The target is a bacterial NifU N-terminal domain-containing protein of the NIF system for iron–sulfur cluster assembly.

Target sequence: MYNDLITFYSKTPPNKGVLKDYTVKHYEDNSVCGDDLEVYLKIEDNKVTDFSFQGDTAIITTACASIFGENIIGMSLEEILEKDYDYIESLIGMPVSSRRRNAAVLGLLTTINAIHKYLNDGKILDFDDLIN

Starting minibinder, 75 residues: NKKEYYEKQYNALKKIADEVKEKQDAAELAAFEAEDNGDEEAEEYYDKKELELWKISRVLRRKMKILLILIEKEQ

Folding the sequences together gives this model.
Amino acid sequence: MYNDLITFYSKTPPNKGVLKDYTVKHYEDNSVCGDDLEVYLKIEDNKVTDFSFQGDTAIITTACASIFGENIIGMSLEEILEKDYDYIESLIGMPVSSRRRNAAVLGLLTTINAIHKYLNDGKILDFDDLIN
Amino acid sequence: NKKEYYEKQYNALKKIADEVKEKQDAAELAAFEAEDNGDEEAEEYYDKKELELWKISRVLRRKMKILLILIEKEQ
């Protein structure tokens, strides 16, 4: 399983770091896999215009978060809120085993909950909302 | 002097945590390779090994966070 996309983004995630001019940031952990992740979003005109993340995370977590973050630039908040595991799978071009699906969606979950925090709408999703 | 003690402990734990991370990554890659080869027994073995290494990593990261707090208080 040496998908070149996953290998590149896990080793050299171009959007890993701190975004000093962020609009909202949010932290999640994955109690199943132990990864944790902080996401920084810049939001302008109801769209994500910049994304970064930080964390010491597994290969699949890092790659999926990085790829996801690049692919949502310019996307509306409402569209992002509709994404789930199937979107992550489509981006990476391969299925993820059931044990690793929490890791695969951690970046998405953190971003969705960051958006809910920004909207102050009282919603918080968990992994089960995104995978099934 | 307390600060120096905590810094030494932090550095020692970081070294171990880095080594655990390398082994965890290797186990993740081995599980992916086993899946590609259709080797269910090897895949289960490496998935379990990765999970066990993650549990160790979590304990180490928690201890490191506590040490950073203690180091900060000794300024």

The target's site comprises helical residues Ile59, Ile60, Arg99 and Arg100, strand residues Gly34 and Asp35, and loop residues Met1, Tyr2, Val32, Cys33, Asp56 to Ala58, and Ser97. All structures and binding effects here are computed, not measured. Each design is made from and compared with the incumbent, the best design so far, and its edits carry forward only if it replaces that incumbent.

## Design 1

The binder's edits are aspartate 36 to tyrosine and glutamate 50 to aspartate. Asp36 hydrogen-bonds to the target's Met1 backbone, and Glu50 forms a salt bridge with target Arg100. Predicted binding deteriorates, and no reliable pose emerges. Either polar link may be lost, but the effects cannot be separated.

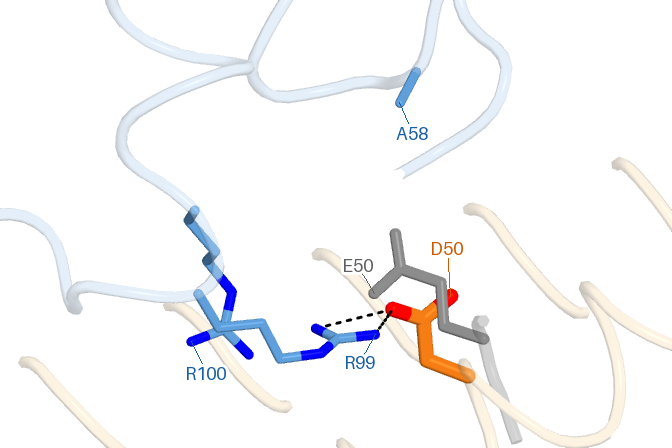
Glutamate 50 to aspartate, with the old side chain gray, the new one orange, and target Ala58, Arg99 and Arg100 blue. Here and below, any dashes link polar atoms that lie close in one sampled model; the discussion ignores those that don't recur across predictions.

## Design 2

This design changes alanine 31 to serine and arginine 61 to tyrosine. The original residues only graze target Arg100 and Asp56, respectively. The change is predicted to hurt binding. The binder's placement becomes uncertain, which such marginal contacts do not explain.

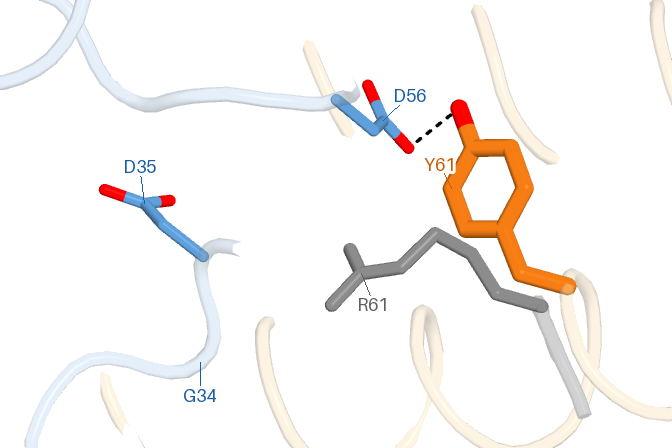
Arginine 61 to tyrosine, beside target Gly34, Asp35 and Asp56.

## Design 3

The edits are glutamate 28 to tryptophan, phenylalanine 32 to tyrosine and arginine 61 to glutamine. Glu28 hydrogen-bonds to the target backbone at Ile59 and Ile60, rests against Ile59 and pairs with Arg100. Phe32 lies against target Met1, and Arg61 brushes target Asp56.

Calculations indicate that these edits disfavor complex formation, leaving no dependable pose. Tryptophan cannot reproduce glutamate's charge or accept its hydrogen bonds, a plausible cause that this design does not isolate.

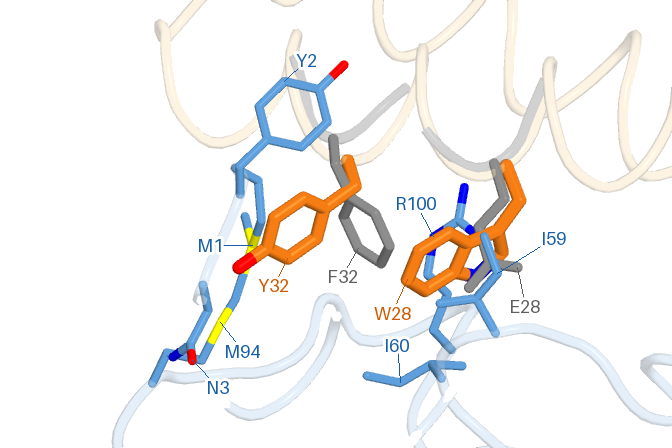
Glutamate 28 to tryptophan and phenylalanine 32 to tyrosine, overlaid on the earlier pose with target Met1, Tyr2, Ile59, Ile60 and Arg100.

## Design 4

The single edit is leucine 29 to alanine, in the binder's first helix. Leu29 nestles against target Tyr2 and Ile59. The computed verdict is an impaired binder, with no settled position on the target. Alanine is probably too small to cover this hydrophobic patch.

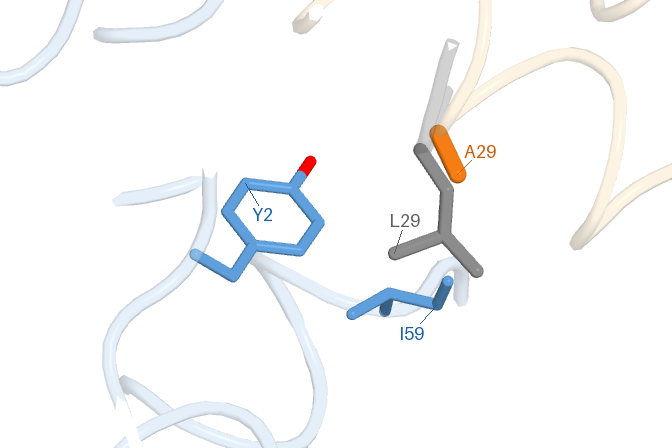
Leucine 29 to alanine, beside target Tyr2 and Ile59.

## Design 5

This design combines aspartate 25 to alanine with leucine 29 to methionine. Both original residues contact target Ile59, and Leu29 also meets target Tyr2. Relative to the incumbent, predicted affinity falls, and the pose is unresolved. Flexible methionine may fit less well than branched leucine, though shortening residue 25 could also be responsible.

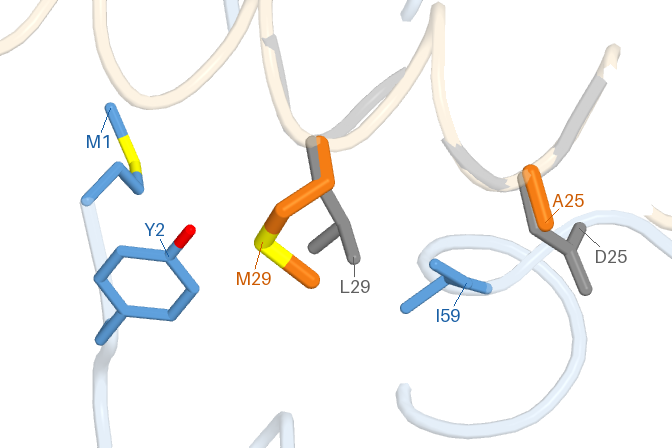
Leucine 29 to methionine and aspartate 25 to alanine, overlaid on the earlier pose with target Met1, Tyr2 and Ile59.

## Design 6

The edits are phenylalanine 32 to tyrosine, glutamate 33 to glutamine and aspartate 36 to tyrosine. All lie near target Met1: Phe32 presses against it, Glu33 skims it, and Asp36 hydrogen-bonds to its backbone. Modelled binding deteriorates, without a trustworthy pose. The environment around Met1 may be disrupted, although no single edit can be blamed.

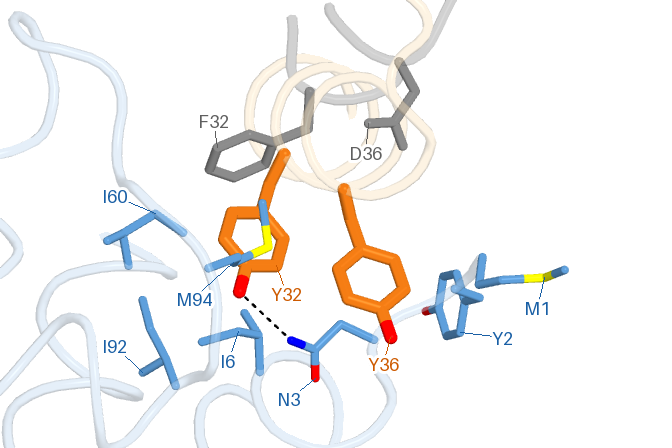
Phenylalanine 32 and aspartate 36 each changed to tyrosine, near target Met1, Tyr2 and Met94.

## Design 7

The edit is tryptophan 54 to phenylalanine, in the binder's second helix. Trp54 lies over target Cys33 and Gly34 and hydrogen-bonds to their backbone. The change is predicted to help binding, and this design becomes the incumbent.

Phe54 keeps only the packing against Gly34. The hydrogen bonding thus appears dispensable, and a smaller ring may sit more comfortably on the backbone that glycine leaves exposed.

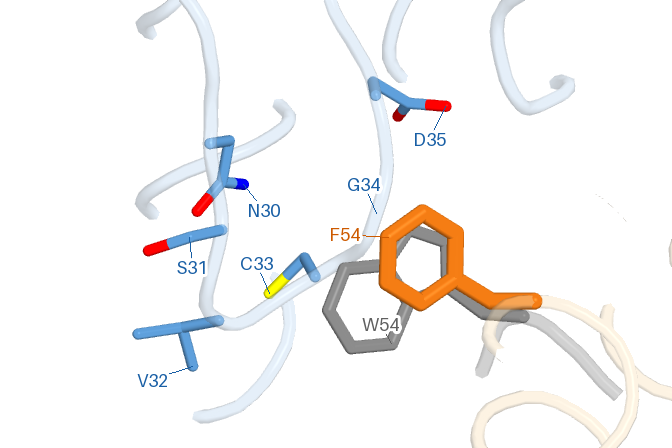
Tryptophan 54 to phenylalanine, beside target Asn30 through Asp35.

## Design 8

The edits are aspartate 25 to asparagine and phenylalanine 54 to aspartate. Asp25 rests on target Ile59, and Phe54 on target Gly34. Calculations indicate that the pair disfavors complex formation, and no clear pose results. A small, charged side chain probably cannot replace the ring's flat surface, though Asn25 may contribute.

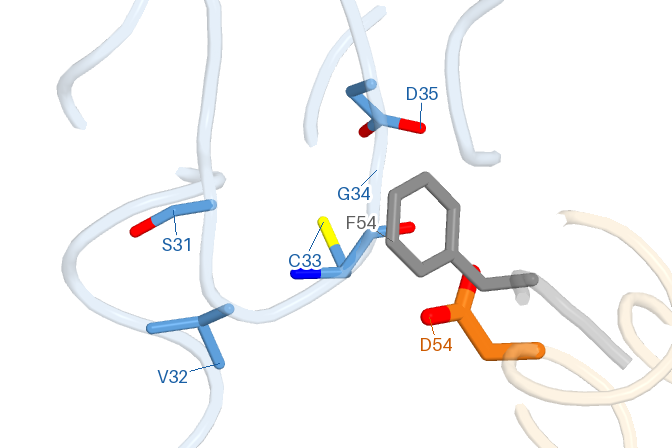
Phenylalanine 54 to aspartate, beside target Cys33, Gly34 and Asp35.

## Design 9

The edit is glutamate 28 to tyrosine. In this incumbent, Glu28 lies against target Tyr2 and Ile59 and hydrogen-bonds to Tyr2 and the Ile59 and Ile60 backbone. The prediction is a severely impaired binder that cannot be placed reliably. A bulky phenol is unlikely to reproduce the carboxylate's hydrogen bonding.

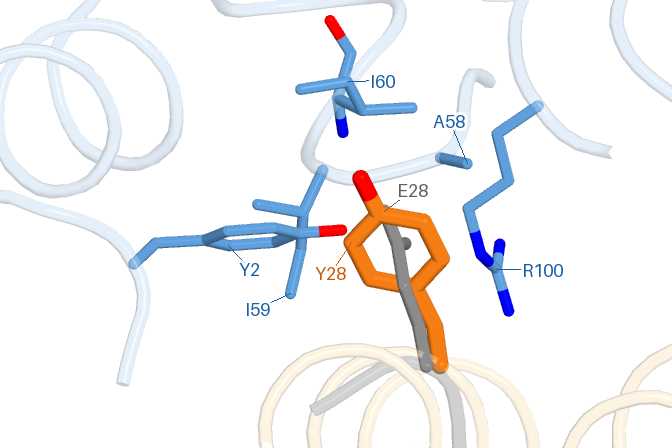
Glutamate 28 to tyrosine, overlaid on the earlier pose with target Tyr2, Ile59, Ile60 and Arg100.

## Design 10

This design changes phenylalanine 32 to tryptophan, arginine 58 to glutamine and isoleucine 66 to valine. Phe32 now contacts target Met1, Tyr2 and Met94, Arg58 grazes target Asp29 and Gly34, and Ile66 makes no lasting target contact. Against the incumbent, expected affinity drops, and the arrangement of the complex is uncertain. Tryptophan may crowd the target's N-terminus, but its effect is not isolated.

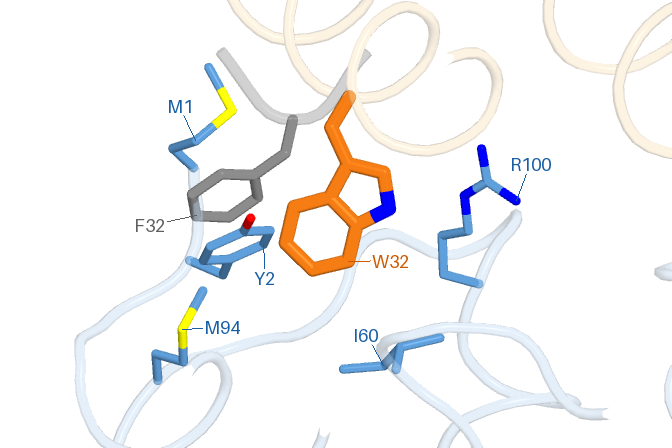
Phenylalanine 32 to tryptophan, near target Met1, Tyr2 and Met94.

## Design 11

The edits are aspartate 47 to glutamate, glutamate 50 to aspartate and arginine 58 to phenylalanine. Both acids pair with target Arg100, Asp47 also leans on target Arg99, and Arg58 lightly touches target Asp29 and Gly34.

Predicted binding deteriorates sharply, with no credible pose. Both acidic positions keep their charge, so altered reach may matter, as may the replacement of Arg58.

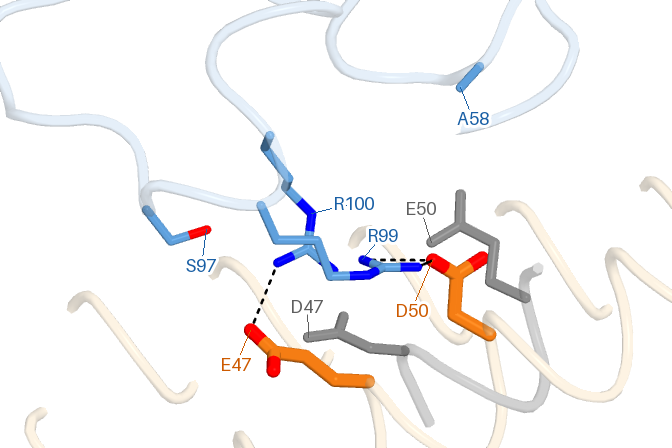
Aspartate 47 to glutamate and glutamate 50 to aspartate, near target Ser97, Arg99 and Arg100.

## Design 12

The edit is glutamate 28 to serine, at the residue that hydrogen-bonds to target Tyr2 and the Ile59 and Ile60 backbone. The change is predicted to hurt binding greatly, leaving the pose undefined. Serine is presumably too short to reach these partners. Since tyrosine also fares badly, the position seems to need glutamate's combination of length and charge.

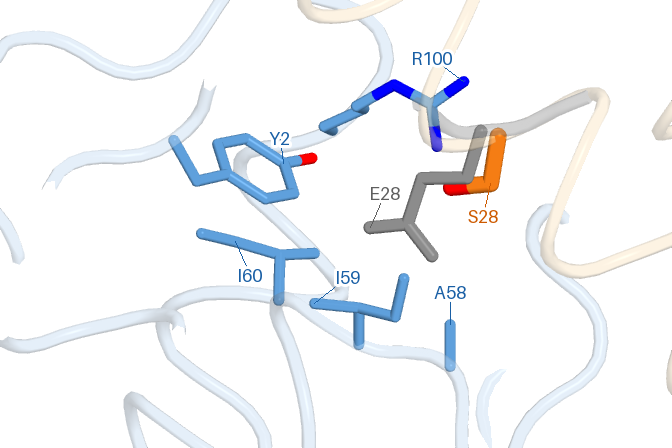
Glutamate 28 to serine, overlaid on the earlier pose with target Tyr2, Ile59, Ile60 and Arg100.

## Design 13

The edit is leucine 29 to histidine, where the binder meets target Tyr2 and Ile59. The computed verdict is a much poorer binder with no convincing pose. Histidine is flatter and more polar than leucine. Together with the alanine result, this suggests that the patch needs both bulk and hydrophobicity.

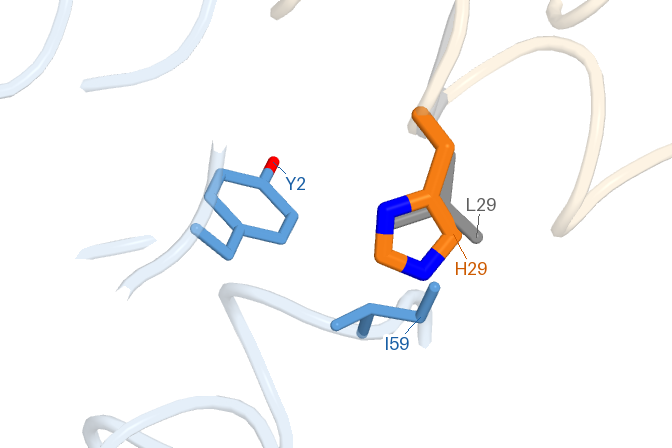
Leucine 29 to histidine, beside target Tyr2 and Ile59.

## Design 14

The edit is lysine 21 to threonine. Lys21 hydrogen-bonds to the backbone of target Thr57. With the incumbent as baseline, predicted affinity falls steeply, and the binder's position is in doubt. Threonine probably cannot reach that backbone, and its β-branching may also weaken the binder's helix.

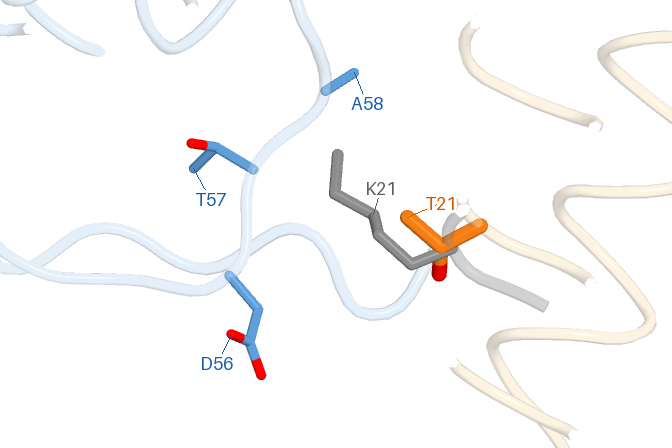
Lysine 21 to threonine, beside target Asp56, Thr57 and Ala58.

## Design 15

The edits are aspartate 47 to phenylalanine and leucine 51 to methionine. Asp47 contacts target Arg99 and forms a salt bridge with Arg100, while Leu51 scarcely reaches target Val32. Predicted binding improves greatly, and both edits join Phe54 in the new incumbent.

Phe47 lies against target Arg99 and Arg100, Met51 meets target Cys33, and binder Glu44 gains a salt bridge with Arg99. Arginine can engage an aromatic ring through its aliphatic stem or by cation–π attraction, which may outweigh the lost ion pair. Methionine may add packing through its longer reach. Neither edit is tested alone, so neither can be singled out.

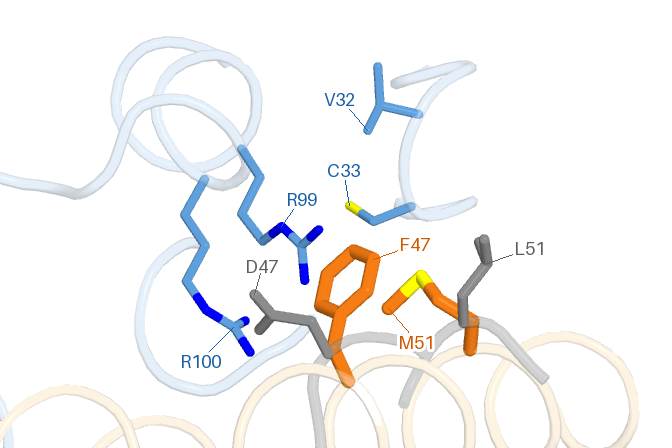
Aspartate 47 to phenylalanine and leucine 51 to methionine, with target Val32, Cys33, Arg99 and Arg100.

## Design 16

The binder's edits are phenylalanine 32 to valine, glutamate 44 to aspartate and leucine 68 to glutamine. In this incumbent, Phe32 contacts target Tyr2, Glu44 pairs with target Arg99, and Leu68 has no persistent target contact. Calculations indicate that the edits favor complex formation, and all are kept.

The binder's Val32 contacts target Met1 and Tyr2, Asp44 retains the salt bridge, and Gln68 makes no stable contact with the target. A compact hydrophobic side chain may suit the target's N-terminus, but the gain belongs to the edits as a group.

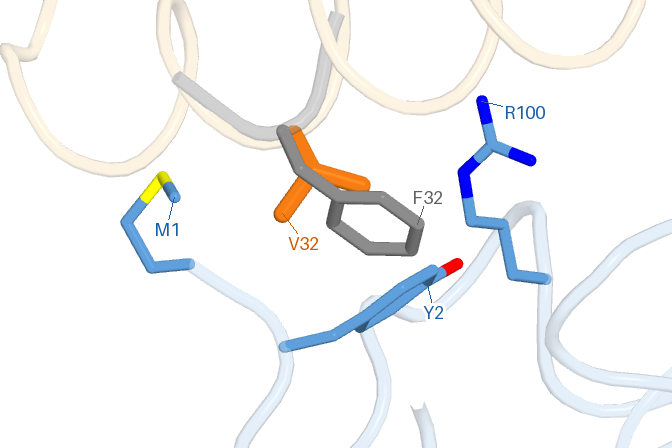
Phenylalanine 32 to valine, near target Met1, Tyr2 and Arg100.

## What the target wants

Design 16 is the overall best, predicted to bind far better than the start. It carries the new residues Val32, Asp44, Phe47, Met51, Phe54 and Gln68, and its interface is modelled with confidence.

Final sequence: NKKEYYEKQYNALKKIADEVKEKQDAAELAAVEAEDNGDEEAEDYYFKKEMELFKISRVLRRKMKILQILIEKEQ

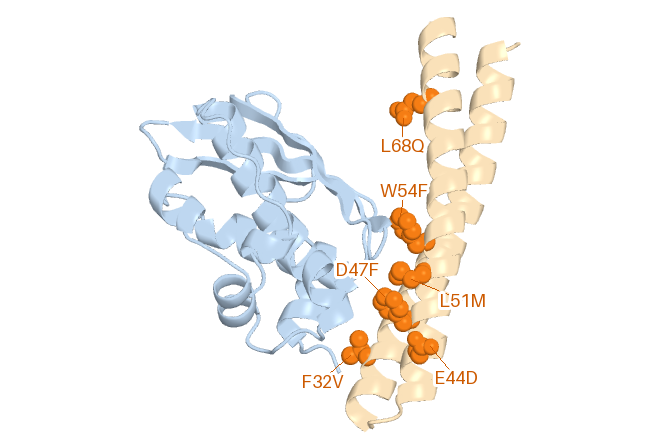
The final complex, with the target pale blue, the binder pale orange, and side chains that differ from the start as orange spheres.

On the binder's first helix, the predictions favor a long hydrogen-bond donor, Lys21, for the target's Thr57 backbone; a carboxylate, Glu28, for target Tyr2, Arg100 and the Ile59 and Ile60 backbone; and a bulky aliphatic residue, Leu29, against target Tyr2 and Ile59. Single edits support each of these. Less directly supported are Asp25 against target Ile59, and Val32 and Asp36 at the target's N-terminus.

On the second helix, they favor nonpolar packing: Phe54 over target Gly34 and Asp35, and Phe47 and Met51 together covering target Cys33, Arg99 and Arg100. Salt bridges flank this patch, joining binder Glu43 and Asp44 to target Arg99, binder Glu50 to target Arg100, and binder Arg61 to target Asp56.

The predictions argue against a short side chain at binder position 21, an aromatic or small neutral one at 28, and a small or polar one at 29. Tyrosine or tryptophan at 32, tyrosine at 36 and aspartate at 50 or 54 also look unfavorable, though that evidence comes only from combined edits.